Side-chain changes in a nanobody against ImmR

The site on ImmR, an HTH-type transcriptional regulator from Bacillota, posed a problem of mixed chemistry. Acidic residues and lysines lay close to exposed hydrophobic side chains, so a binder had to meet both signs of charge while covering nonpolar surface. All structures and effects described here came from computational prediction, and none was confirmed by experiment.

Target sequence: MDNMKHNFTVKYPERIKELRQDNDLTQKEVAKILKVAQTTYSQYELYKRPMPIECLMILCKFYDVSADYILGFTNSKIH

Starting nanobody (VHH): QVQLVEYGGGSVQAGGYLRLSCVASGSISSIIYTGWYRQAPGKERELVASIFDYRRLKYADSVKGRFTISRDNAKNTVYLQMNSLKPEDTAVYYCAAFGIDGNFERYWGQGTQVTVSS

Folding the sequences together gives this model.
């Protein structure tokens, strides 16, 4: 599925991958947090599927980081 | 809602040991992550040890080999066994949990002081 509708650099796939790796979690484990299939989560990290905003909210709460960090508006994890 | 209460803090001499307990109550069936964090005065809170999905353990490098995290599912309790304590382990220790039912929330206990004197 082609999910690119805008021409800009999208940072969240890289940021959620980094957060997962920094927390020593597998894609299956993060998928379990989000209540999605592991393959669906893998597609979020590869930007093959747009991540729903609810998943962004859950990851912000789980990793204790701001939405601005995950979206790439800041390089600071501190709220 | 989930409530976390820490027990077992106190003062010990270097080389001693303590066992911390974190008792969870409330809507606890959805908890997928539990962990111990600590915060020394003037420092940021840091992860000490955690359990993901009741089985995957993680430890900070500074405590590996000295601290052990474990859980008793029947008592809804997570333990931190702290051996070979050092003055640099002095901090307030916090229990944390993350639930995935309802609003997807992170919960914190009130903290328990651990003081290790030389």

Numbering runs sequentially along each chain and follows no antibody scheme. Every change was made in the nanobody, and each step was compared with the working design, the best one up to that point.

1. Changing I to Y at position 32 (CDR1), D to H at 53 (CDR2) and F to I at 98 (CDR3) was predicted to impair binding. Binder I32 and D53 had touched target K32, D53 through a salt bridge, while F98 had covered target I33, K61 and F62. The variant could not be placed reliably. Losing the acid or the ring may have mattered, and the starting design stayed.

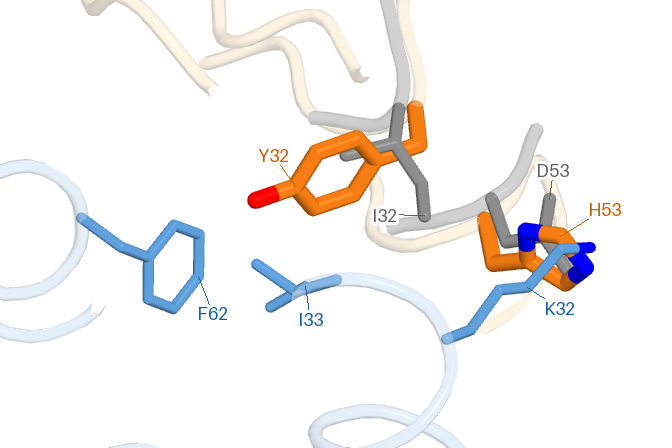
Changes D53H and I32Y, laid onto the earlier pose near target K32, I33 and F62, with old side chains gray, new ones orange and target residues blue. Dashes in these pictures mark polar contacts in a single prediction; the description keeps to bonds found in a majority of the models.

2. In CDR3, D to F at position 101 with F to S at 104 was predicted to be tolerated, without gain. Binder F101 only grazed target K35, where D101 had formed a salt bridge. S104 left K35 but still touched target I58 and made a backbone hydrogen bond to target K61. A new backbone bond from binder G102 to K35 may have helped compensate. Neither change was kept.

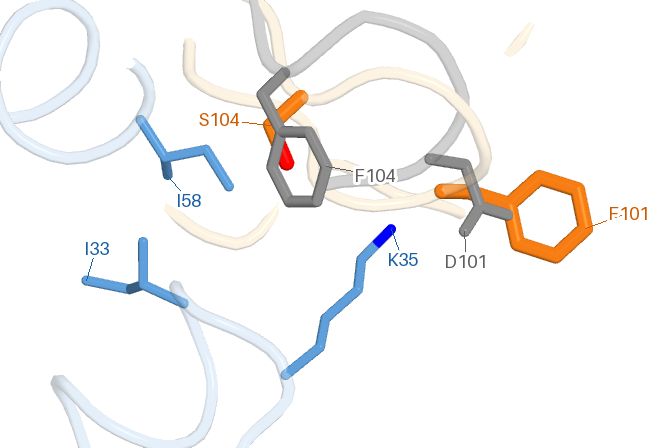
Changes F104S and D101F with target I33, K35 and I58.

3. D to L at position 101 and E to F at 105, both in CDR3, gave a poorer predicted binder. The old acids had formed salt bridges with target K35 and K61, respectively, and no dependable pose emerged without them. Since the previous step had tolerated losing D101, suspicion fell on position 105 or the combined loss of charge. Both changes were dropped.

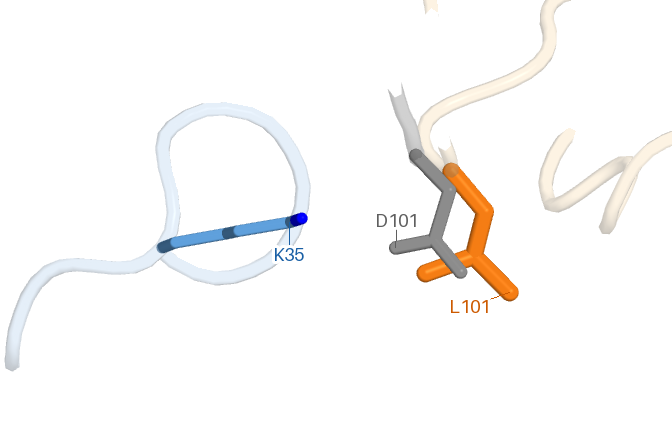
Change D101L beside target K35.

4. The CDR3 changes I to Y at position 100 and R to L at 106 underperformed in silico. Binder I100 had lain against target I33 and K35, and R106 had hydrogen-bonded to the backbone of target F62. Leucine's side chain cannot donate that bond, and tyrosine may have fitted poorly, but the pose was too uncertain to tell. The pair was set aside.

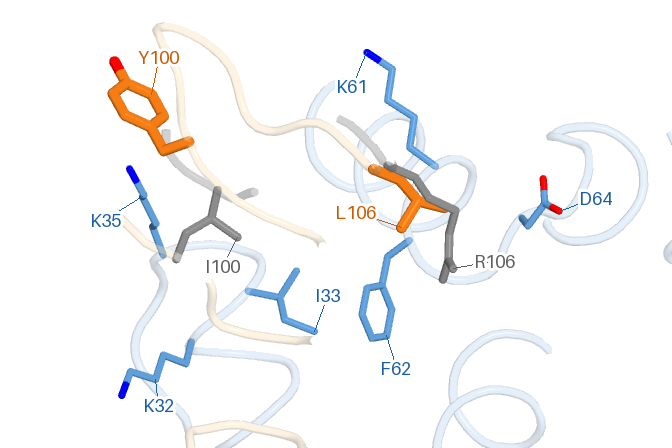
Changes I100Y and R106L laid onto the earlier pose, near target I33, K35, F62 and D64.

5. Y to W at position 33 (CDR1) with R to K at 106 (CDR3) was predicted to be advantageous. Binder W33 rested on target F62 as tyrosine had, offering a broader ring. K106 kept the hydrogen bond to the F62 backbone, added contact with F62 and D64 of the target, and formed a salt bridge with D64. That charge pair plausibly contributed, and both changes entered the working design.

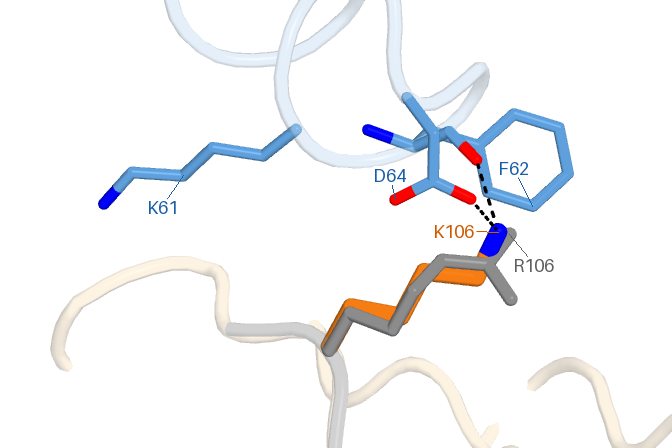
Change R106K with target K61, F62 and D64.

6. In CDR2, D to E at position 53 and Y to G at 54 were together computed to be favorable. Binder E53 retained the salt bridge to target K32 and also lay against that lysine, perhaps because glutamate reaches farther. Position 54 had no lasting target contact with either residue, leaving its share unclear. Both were carried forward.

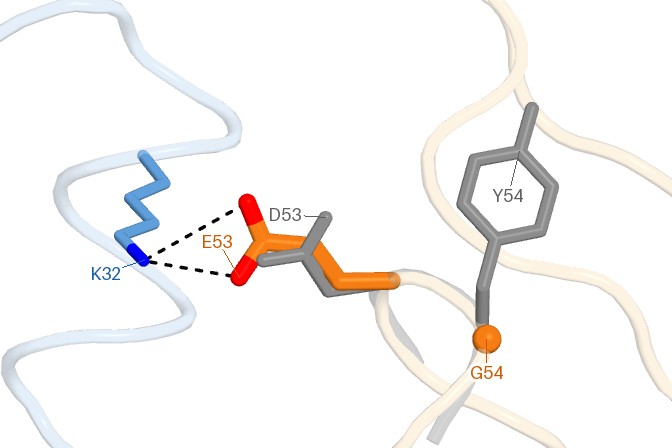
Changes D53E and Y54G near target K32.

7. R to H at position 56 (CDR2), F to I at 98 and I to W at 100 (both CDR3) were jointly predicted to be damaging. Binder H56 hydrogen-bonded to target E29 but lost arginine's salt bridges to D24 and E29. I98 touched only target F62, whereas F98 had also reached I33, I58 and K61. W100 found target K35, I58 and the I33 backbone, apparently too little compensation. The working design stood.

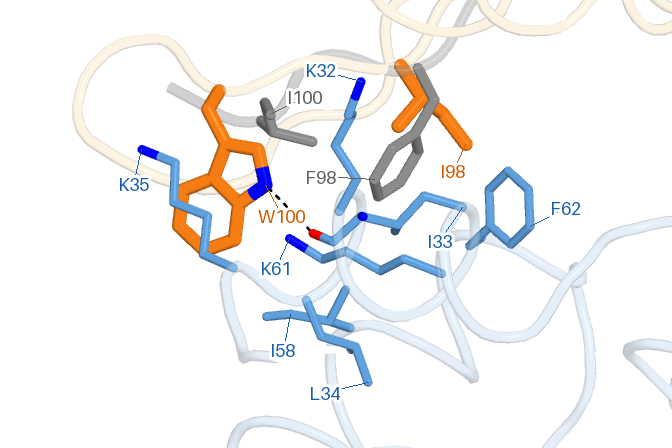
Changes I100W and F98I with target I33, K35, I58, K61 and F62.

8. L to P at position 57 and K to Y at 58 (both CDR2), with N to S at 103 (CDR3), outperformed the working design in silico. Binder Y58 touched target D24, where lysine had touched both N23 and D24. Position 57 stayed off the target, S103 preserved a backbone hydrogen bond to target K61, and binder D101 lost its salt bridge. These contacts did not explain the gain. All three changes were adopted.

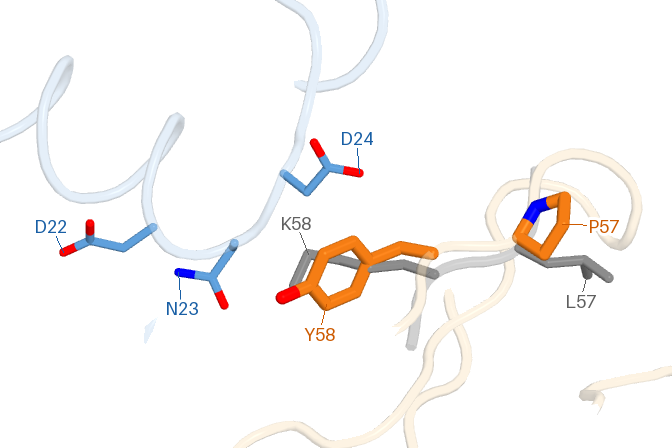
Changes K58Y and L57P near target D22, N23 and D24.

9. F to A at position 52 with R to L at 56, both in CDR2, was predicted to impair binding severely. Binder F52 had covered target E29, K32 and I33, while R56 had paired with target D24 and E29 and hydrogen-bonded to the D24 backbone. Alanine lacks the ring and leucine the charge, which may explain why no reliable pose appeared. The variant was discarded.

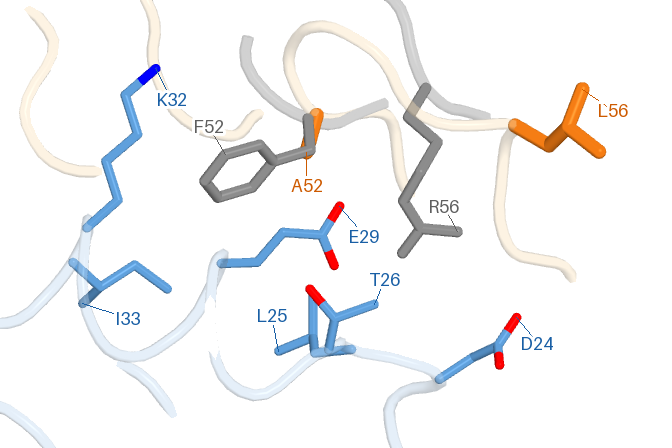
Changes R56L and F52A with target D24, E29, K32 and I33.

10. The CDR2 changes E to D at position 53 and Y to D at 58 produced a far poorer predicted binder. Binder D53 scarcely reached target K32, losing the salt bridge. D58 set an acid against target D24, and binder R56 lost its own bridge to D24. Because aspartate at 53 had served in earlier designs, repulsion at 58 was a plausible contributor. Neither was retained.

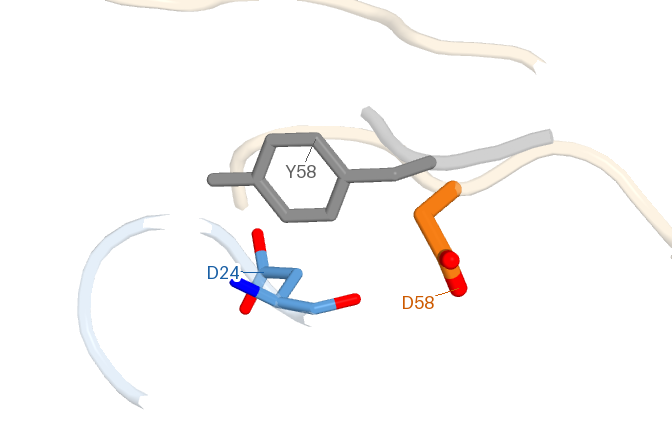
Change Y58D beside target D24.

11. Y to R at position 58 (CDR2) with S to T at 103 (CDR3) was computed to be about neutral. Binder R58 gained a salt bridge to target D24 while R56 lost its own, suggesting that the arginines merely traded a partner. T103 kept the backbone hydrogen bond to target K61, though binder F104 lost one. The working design was unchanged.

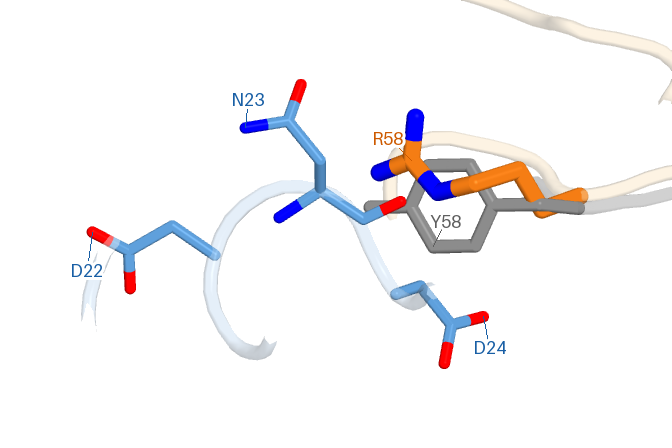
Change Y58R with target D22, N23 and D24.

12. In CDR3, G to T at position 99 and G to E at 102 were predicted to improve binding. Neither position contacted the target steadily, before or after. Binder D101 regained its salt bridge to target K35, while I100 lost contact with K35 and S103 lost its bond to target K61. Replacing flexible glycines may have reshaped the loop, though the contacts gave no clear cause. Both changes were kept.

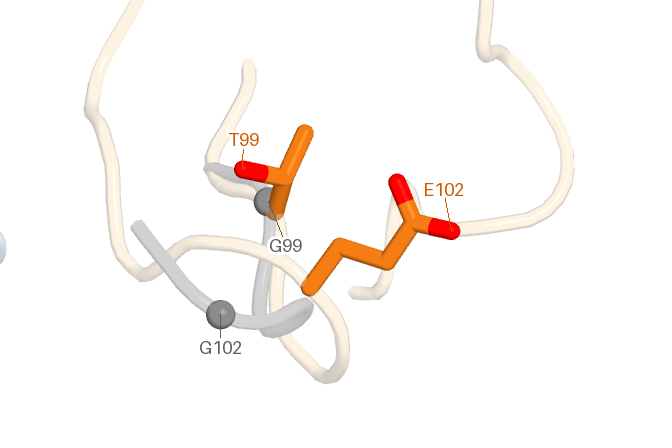
Changes G99T and G102E, with no target residue close enough to be drawn.

13. F to R at position 52 and R to F at 56, a swap within CDR2, were computed to be strongly unfavorable. Binder R52 took over the bonds to target E29 and the D24 backbone, but F56 found no steady partner. The pose shifted, parting binder W33 from target F62 and binder E53 from target K32. Ring and charge seemed to need their original places, and the swap was rejected.

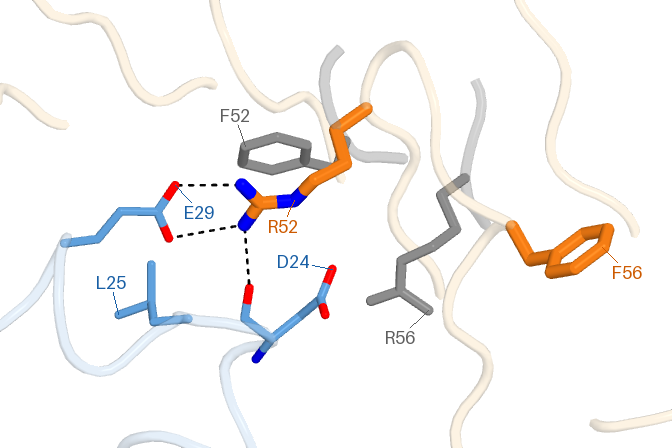
Changes F52R and R56F near target D24, L25 and E29, with the old binder laid onto the new pose.

14. T to E at position 34 (CDR1) with R to V at 55 (CDR2) gave a better predicted binder. Binder R55 had held a positive charge close to target K32, whereas V55 made no steady contact. Position 34 remained away from the target. Relief of repulsion was a likely reason, although the changes were not separated. Both joined the working design.

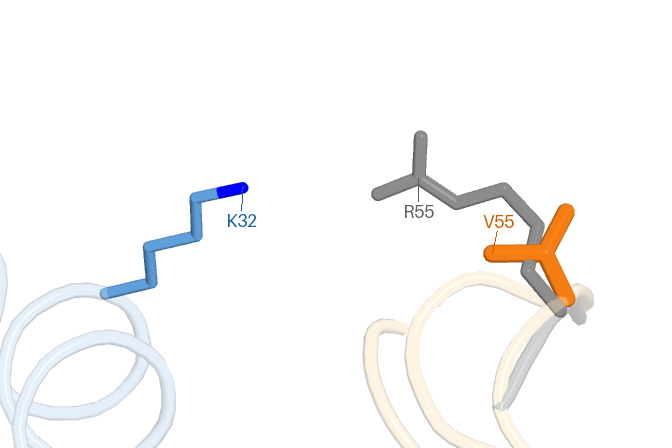
Change R55V near target K32.

15. The CDR3 changes F to I at position 98 and I to T at 100 underperformed badly in silico. Binder I98 again touched only target F62, giving up I33, I58 and K61. T100 exchanged contact with target I33 for a backbone hydrogen bond to target K35, and binder D101 and F104 both lost K35. Thinner cover of the hydrophobic patch probably contributed, and the variant was dropped.

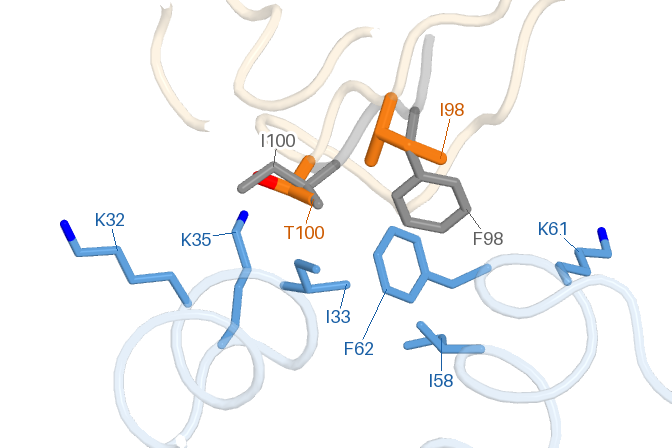
Changes F98I and I100T with target I33, K35, I58, K61 and F62.

16. In CDR2, E to I at position 53 with R to E at 56 was predicted to be highly damaging. Isoleucine could not replace the salt bridge to target K32, and glutamate put negative charge where arginine had paired with target D24 and E29. Repulsion was a reasonable inference, though no trustworthy pose was available to show it. The working design stayed.

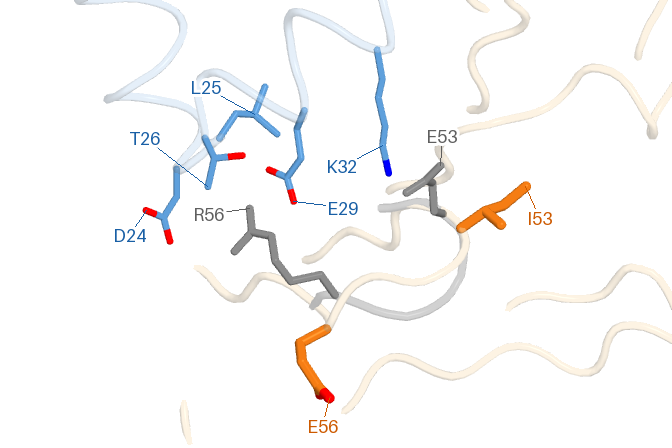
Changes R56E and E53I with target D24, E29 and K32.

17. F to R at position 52 (CDR2) and F to V at 98 (CDR3) were predicted to impair binding greatly. Both old rings had met target I33, with binder F52 also covering target E29 and K32, and F98 covering target I58, K61 and F62. A charged residue and a small one probably could not replace that surface. The pose was unreliable, and neither change was kept.

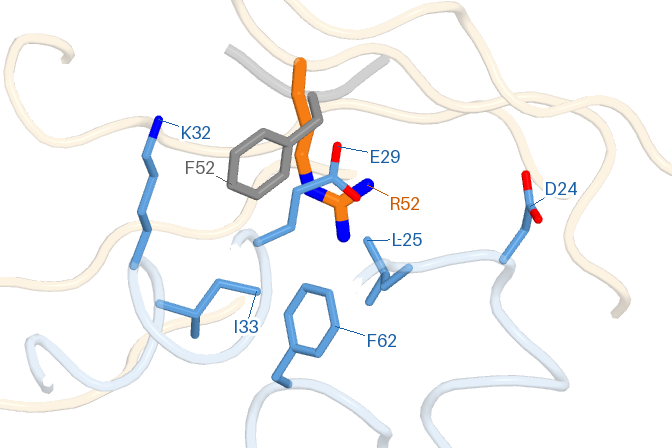
Change F52R laid onto the earlier pose, near target E29, K32 and I33.

The best design overall came from step 14 and carried the changes of steps 5, 6, 8, 12 and 14. It was a far better predicted binder than the start, with a confidently modelled interface.

Final nanobody: QVQLVEYGGGSVQAGGYLRLSCVASGSISSIIWEGWYRQAPGKERELVASIFEGVRPYYADSVKGRFTISRDNAKNTVYLQMNSLKPEDTAVYYCAAFTIDESFEKYWGQGTQVTVSS

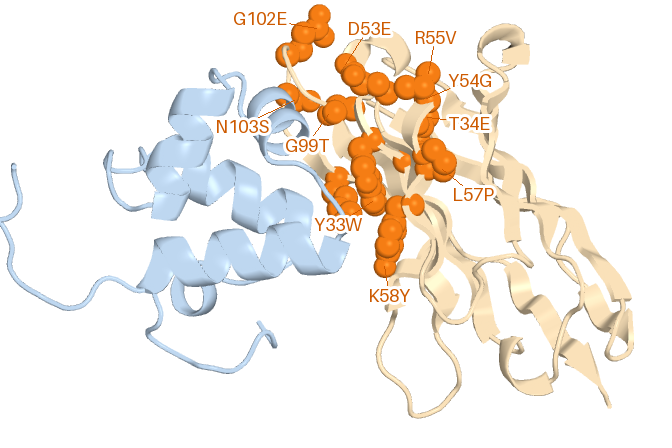
The whole final complex, with the target pale blue, the binder pale orange and side chains that differ from the start as orange spheres.

The predictions favored aromatic cover of the hydrophobic patch formed by target I33, I58 and F62. Binder F52 and F98 supplied this, supported by W33, I100 and the more replaceable F104. Around the patch they favored complementary charges: binder R56 for target D24 and E29, E53 for K32, E105 for K61 and K106 for D64. Binder D101 paired with target K35 but appeared less essential, and position 58 accepted tyrosine or arginine beside target D24.

The predictions disfavored variants that replaced the rings at binder positions 52 and 98, removed the arginine at 56, or lost the acid at 53. They also suggested avoiding negative charge near target D24 and E29 and positive charge near target K32. Because changes always came in groups, each single-position preference remained an inference.